The target is a bacterial YbgC/FadM family acyl-CoA thioesterase.

Target sequence: MQIRVYYEDTDTGGIVYHSNYLNFCERARSETFFQKGLSPDMPTGGFVVKKIIANYLKPAKLGDLLDVKSSLKQIKAASFILIQSVYKDDIKLFEAEIILAYINREGHPQKIEDELKEIIVSLFDG

Starting nanobody, numbered sequentially: EVQLVESGGGLVEAGGSLRLSCVASGLTSSLKVMAWFRQVPGQEREFVSHIDTGDGSTYYADSVKGRFTISRDNAKNAMYLQMNELKPDDTAVYYCAAARFPFLRATGPIAYPFWGQGTQVTVSS

Co-folded model of the target and the binder:
């Protein structure tokens, strides 16, 4: 997924504020569903971020055209783990391990149905 | 364990009507959504319409809204597509599809693990 860095993404020095890399990652996750005619919001509930381990490698700046890449690390009974990376050209600027928990509409963890597991693999295992 | 069989395709003049049928068999009690897709050779499958098997809610692609009507007969495990005001651009193979997991806005083929073999609809000008 490509993202242009705008003023709203930067601090006063024109460098992307560190938390906005996580917003870029979220947009990329959601766009993966939308591009396939799906929604990450489901009648059964949805996925919420449980844990993030982030590495800030090089700064992005105003006007940069970024590429956010997502890959499936692991799928578990009630969660899955993505590795999400942000690139400018071929240079990795940011990488995070993101644990996503499957939560019902009442806020409790629930088992990922087999059909949904297959779809997650199809979406992110590439 | 779910089998879908389409019927009702054929040749029709522009402005005409056809009714497609899809009969589901096997372990059908777990199905949550049924859908129609269509495909022109060399192109990806295009969403046409879907229907929720519980509350009967329907959704249509913009290109067919107002001309096509999806419906379901729960007793027969059948789904129908009434196609009115047919245009040459509606010419395609029409596929019945079904799923056990209920995505919102399930317009992508990836949402549907079960497919029929398709029925040809040809609209002549």
């Amino acid at each position: 997924m490509q993202i242009r860095v705008y003023y709203e993404d930067t601090d006063t020095g024109g460098i992307v504020y560190h938390s906005n890399y996580l917003n870029f990652c979220e947009r990329a996750r959601s766009e993966t569903f939308f591009q396939k005619g799906l929604s990450p919001d489901m009648p059964t509930g949805g996925f919420v971020v449980k844990k993030i381990i982030a590495n800030y490698l090089k700064p992005a700046k105003l006007g940069d055209l970024l590429d956010v890449k997502s890959s499936l690390k692991q799928i578990k009974a009630a969660s899955f783990i993505l590795i999400q990376s942000v690139y400018k050209d071929d240079i990795k600027l940011f990488e995070a391990e993101i644990i996503l928990a499957y939560i019902n509409r009442e806020g409790h963890p629930q088992k990922i149905e087999d059909e949904l597991k297959e779809i997650i693999v199809s979406l992110f295992d590439g | 364990e779910v089998q879908l069989v389409e019927s009702g395709g054929g040749l029709v003049e522009a402005g005409g009507s056809l009714r497609l049928s899809c009969v589901a068999s096997g372990l059908t009690s777990s199905l949550k959504v049924m859908a129609w897709f269509r495909q022109v050779p060399g192109q990806e499958r295009e969403f046409v319409s879907h229907i929720d098997t519980g509350d009967g809610s329907t959704y249509y692609a913009d290109s067919v809204k107002g001309r096509f009507t999806i419906s379901r007969d729960n007793a027969k495990n059948a789904m129908y597509l009434q196609m009115n005001e047919l245009k040459p651009d509606d010419t395609a193979v029409y596929y019945c599809a079904a799923a056990r997991f209920p995505f919102l806005r399930a317009t992508g083929p990836i949402a549907y693990p079960f497919w029929g073999q398709g029925t040809q609809v040809t609209v002549s000008s």

Every structure and every shift in binding described here is a computed prediction, not a measurement.

Round 1. The binder's T107 and G108, in its CDR3 loop, both hydrogen-bond to the backbone of target G37. Does T107N+G108T strengthen the binder's hold?

Result: No, predicted binding gets much weaker. The variant has no reliable placement on the target. Threonine may not fit where glycine does, but either swap could be responsible.

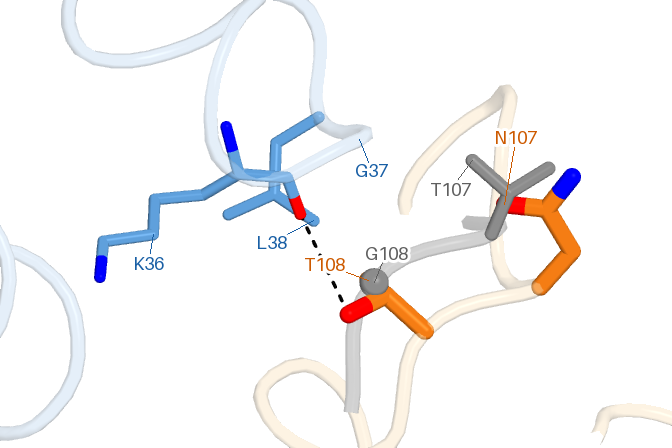
T107N+G108T near target K36, G37 and L38, with old side chains gray, new ones orange and target residues blue. These views use one predicted model apiece and draw its polar contacts as dashes; only those that persist from model to model count as bonds in the text.

Round 2. Binder L104 rests against target D41, M42 and P43, and binder I110 against target L38 and L123. Is L104N+I110A an improvement or a regression?

Result: A large predicted regression. No convincing complex emerges, perhaps because too much hydrophobic contact is removed. The starting design remains the parent, the best so far.

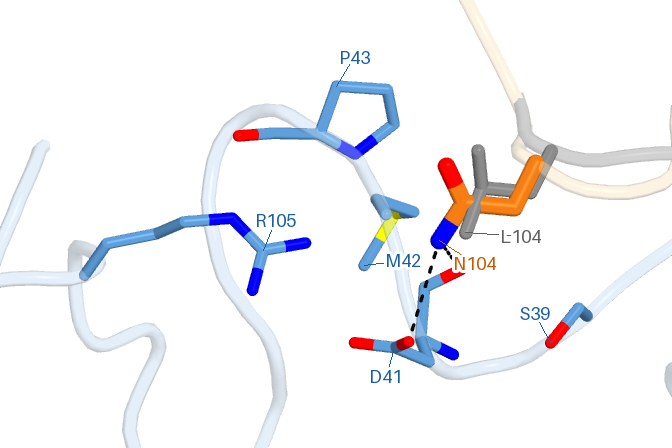
L104N beside target S39, D41, M42 and P43.

Round 3. Binder P102 only grazes target P43 and T44. Would you call P102T a gain or a loss?

Result: Seemingly a wash in the prediction, so the parent stays. Threonine settles against target P43, and binder L104 gains a backbone hydrogen bond with target D41. Binder R100 and F101 lose theirs to target E115, which may cancel the benefit.

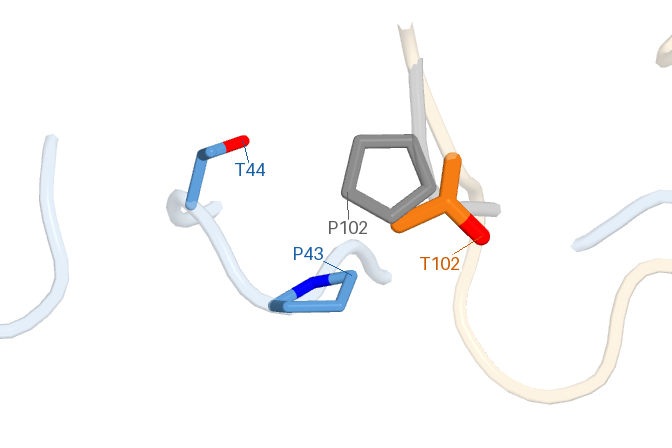
P102T beside target P43 and T44.

Round 4. Binder L104 lies against target D41, M42 and P43. Does L104N alone help or hurt?

Result: It helps predicted binding, and this variant becomes the parent. Asparagine keeps the contact with target P43 and hydrogen-bonds to the D41 backbone, suggesting that this loop welcomes a polar partner. This also points to I110A as the damaging swap in round 2.

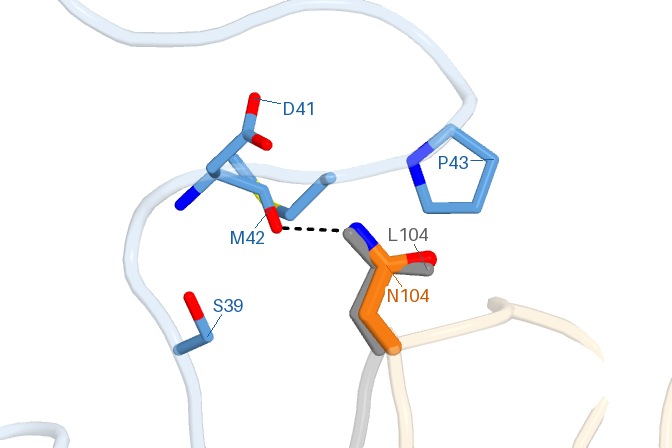
L104N with target S39, D41, M42 and P43.

Round 5. Binder F101 nestles among target M42, T44, E113, E115 and L116, its backbone bonding to E115, which binder F114 just brushes. Does F101K+F114L tighten the hold?

Result: No, modelled binding weakens sharply. No dependable binding arrangement is found. Lysine probably cannot replace the ring's broad nonpolar surface, even with glutamates nearby, though F114L may contribute.

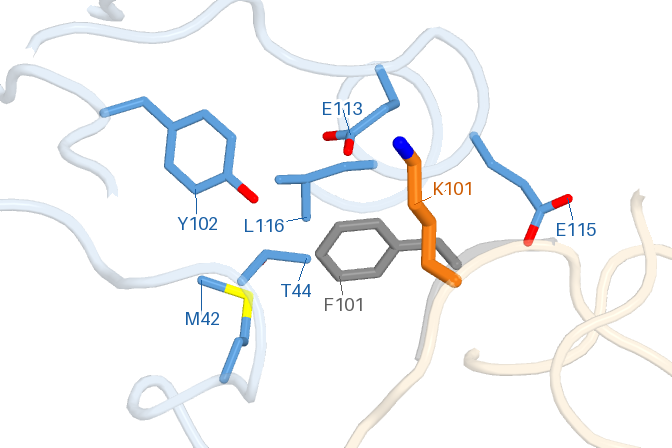
F101K laid onto the parent's pose, near target M42, E113, E115 and L116.

Round 6. Binder A111 makes only glancing contact with target L38, E115 and I119. Is A111I an improvement or a regression over the parent?

Result: A steep computed regression. The binder's position becomes uncertain. There may be room for alanine's methyl group here but not for a bulky, branched side chain.

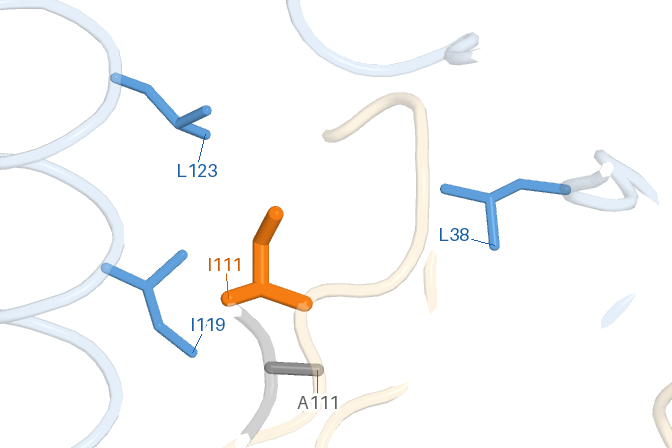
A111I near target L38, I119 and L123.

Round 7. Binder P102 now leans on target P43, while binder A106 skims target G37. Is P102T+A106Q a gain or a loss, in your view?

Result: A predicted gain, and both swaps join the parent. Threonine still meets target P43, and glutamine only brushes target G37 and L38. Binder N104 trades its earlier contacts with target D41 and P43 for a closer fit to D41, with both backbone and side-chain hydrogen bonds. That rearrangement may explain the gain, but neither swap is tested alone in this parent.

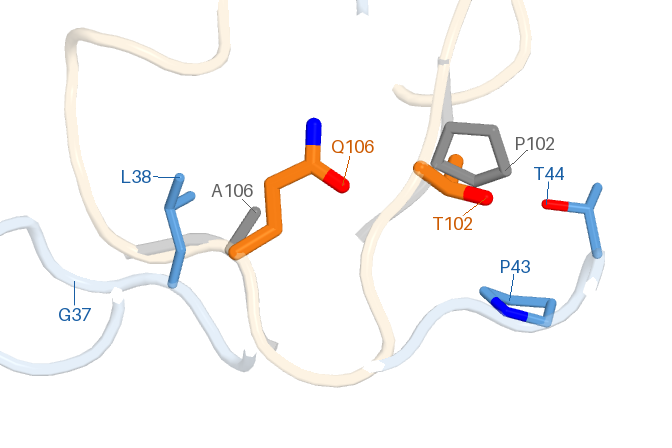
P102T+A106Q with target G37, L38, P43 and T44.

Round 8. Binder F103 sits among target F33, L38, M42, L116 and I119. Does F103I help or hurt?

Result: It hurts predicted binding badly. No trustworthy complex forms. Isoleucine is hydrophobic too, but probably lacks the reach and flat shape to fill this greasy patch.

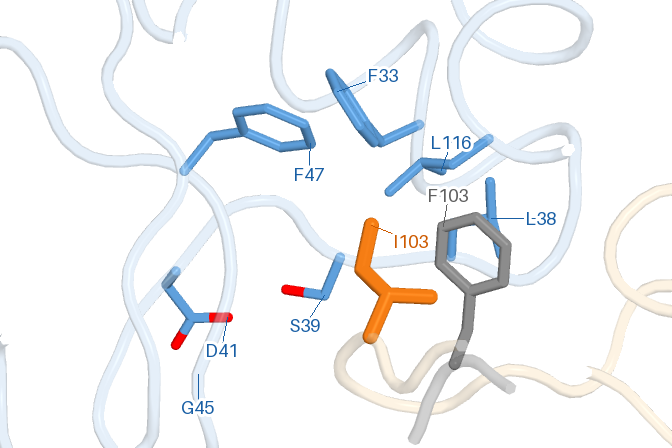
F103I near target F33, L38, F47 and L116.

Round 9. Binder R105 touches target S39 and hydrogen-bonds to it through its own backbone. Does R105M strengthen binding?

Result: No, computed binding stays roughly where it was, and the swap is dropped. Methionine keeps those interactions and adds contact with target F34, G37 and L38. The extra contact brings no clear benefit, so the backbone bonds may matter more.

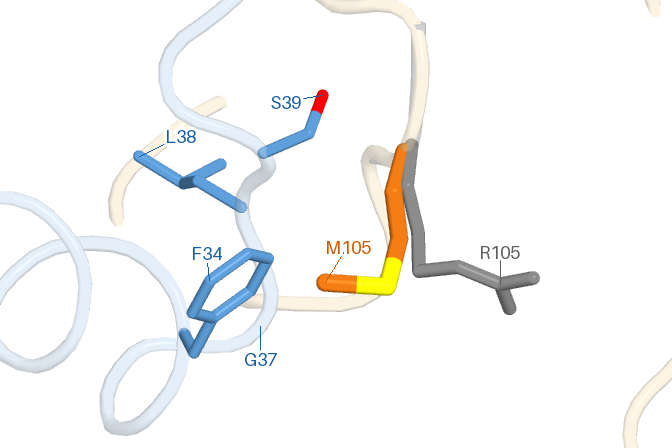
R105M beside target F34, G37, L38 and S39.

Round 10. Binder N104 bonds to target D41 through backbone and side chain, and lies against target D41 and M42. Is N104Y an improvement or a regression?

Result: Neither; it is predicted to perform on par, so asparagine stays. Tyrosine keeps the backbone bond and loses the side-chain one, perhaps compensating through added contact with target P43.

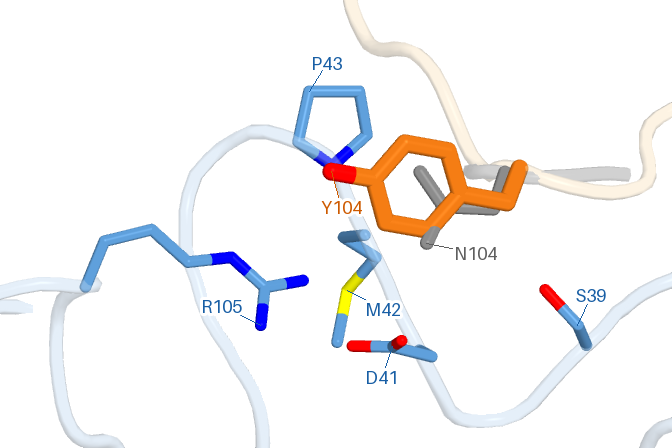
N104Y beside target S39, D41, M42 and P43.

Round 11. Binder F114 has no lasting contact with the target. Would you expect a gain or a loss from F114P?

Result: A heavy predicted loss. The binder cannot be placed with any certainty. Contacts do not explain this, but proline restricts the backbone and may distort the base of CDR3.

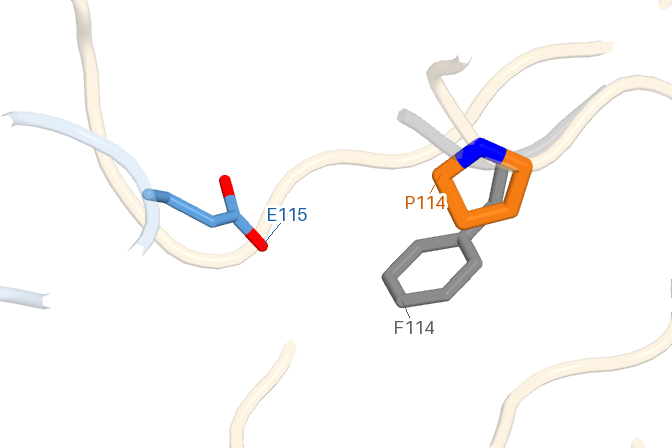
F114P laid onto the parent's pose, near target E115.

Round 12. Binder F101 presses against target M42, E113, E115 and L116, while binder Q106 lightly touches target G37 and L38. Does F101K+Q106M help or hurt?

Result: It hurts greatly in the prediction, leaving no well-defined complex. F101K is shared with round 5, making loss of the ring the likeliest cause, although it is never tested alone.

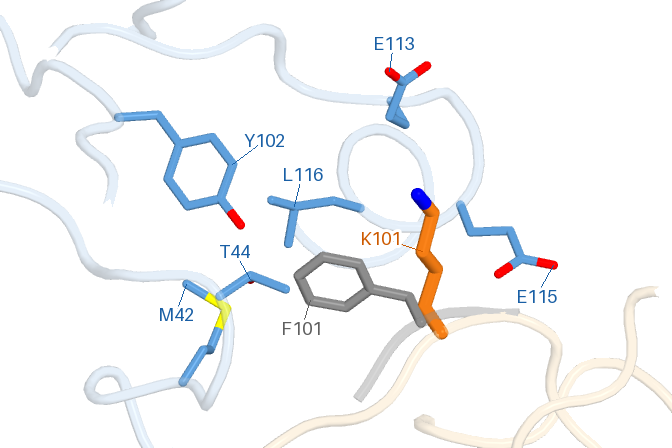
F101K among target M42, E113, E115 and L116.

Round 13. Binder G108 shares a backbone hydrogen bond with target G37, and binder F114 makes no consistent contact. Does G108S+F114Y strengthen the hold?

Result: No, predicted binding gets far weaker. Serine bonds to the backbone of target K36 instead, and tyrosine only grazes target E115. Binder I110 also loses contact with target L38 and S122. Replacing glycine may shift the loop, though the two swaps cannot be separated.

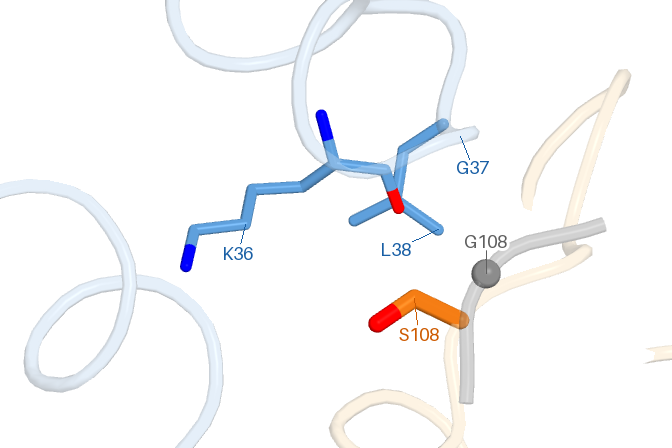
G108S beside target K36, G37 and L38.

Round 14. Binder N104 hydrogen-bonds to target D41 and touches target M42. Is N104L an improvement or a regression over the parent?

Result: A predicted regression, so asparagine is kept. Leucine contacts target D41, M42 and P43, and its backbone bonds to target S39 and D41, but the side-chain bond is gone. Since asparagine and tyrosine both fare better, a polar group seems to suit this spot.

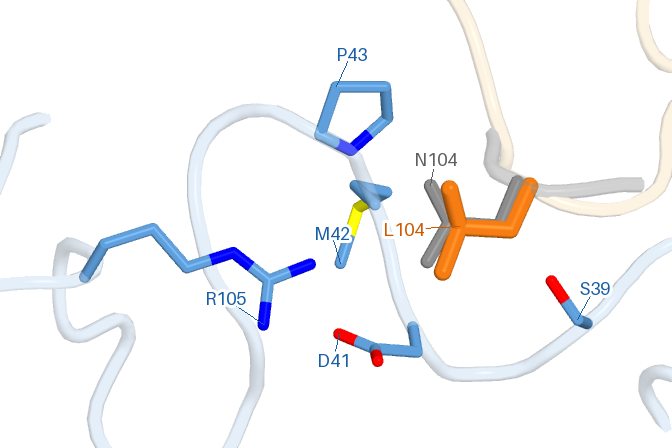
N104L beside target S39, D41, M42 and P43.

Round 15. Binder R105 holds target S39 through backbone bonds, and binder T107 bonds to target G37 through both backbone and hydroxyl. Would you call R105L+T107I a gain or a loss?

Result: A predicted gain, and both swaps are carried forward. The backbone bonds survive, leucine lies along target G37, L38 and S39, and isoleucine covers G37. Added nonpolar contact may outweigh the lost hydroxyl bond, but neither swap can be credited alone, and similar contact from R105M makes little difference.

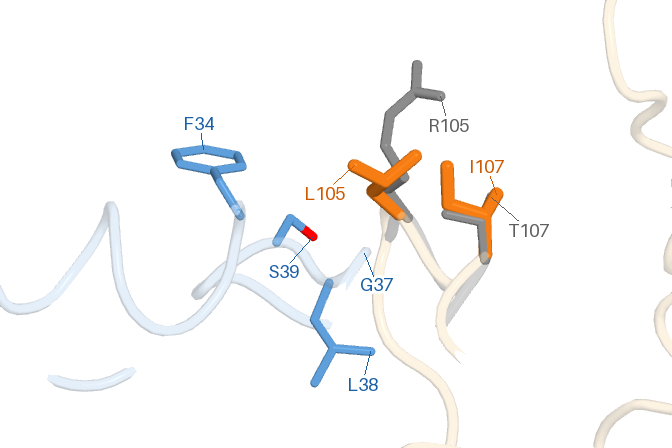
R105L+T107I with target F34, G37, L38 and S39.

Which design comes out best overall? It carries P102T+L104N+R105L+A106Q+T107I and is predicted to bind far better than the start, with a confidently modelled interface.

Final sequence: EVQLVESGGGLVEAGGSLRLSCVASGLTSSLKVMAWFRQVPGQEREFVSHIDTGDGSTYYADSVKGRFTISRDNAKNAMYLQMNELKPDDTAVYYCAAARFTFNLQIGPIAYPFWGQGTQVTVSS

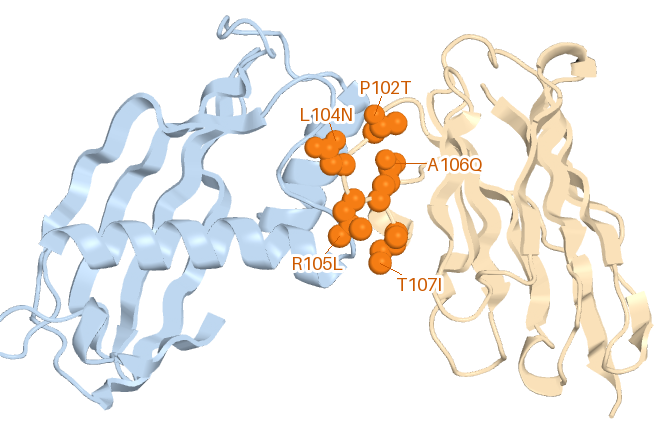
The whole final complex, with the target pale blue, the binder pale orange and side chains that differ from the start as orange spheres.

What does this target want from a binder? The predictions favor a CDR3 that combines hydrophobic anchors with backbone hydrogen bonds. The binder's aromatic F101 and F103 cover the patch around target M42 and L116, and its large aliphatic I110 meets target L38, S122 and L123. Binder R100 and P113 also contact target E115, though neither is varied.

The backbones of binder positions 104, 105, 107 and 108 bond to the target loop at G37, S39 and D41. Here the predictions favor asparagine or tyrosine over leucine at 104, glycine at 108, and the binder pairs L105 with I107 and T102 with Q106.

They argue against shrinking binder I110, enlarging A111 to isoleucine, putting proline at 114 or losing the ring at 103. On evidence from paired swaps only, they also disfavor lysine at 101 and replacing the glycine at 108.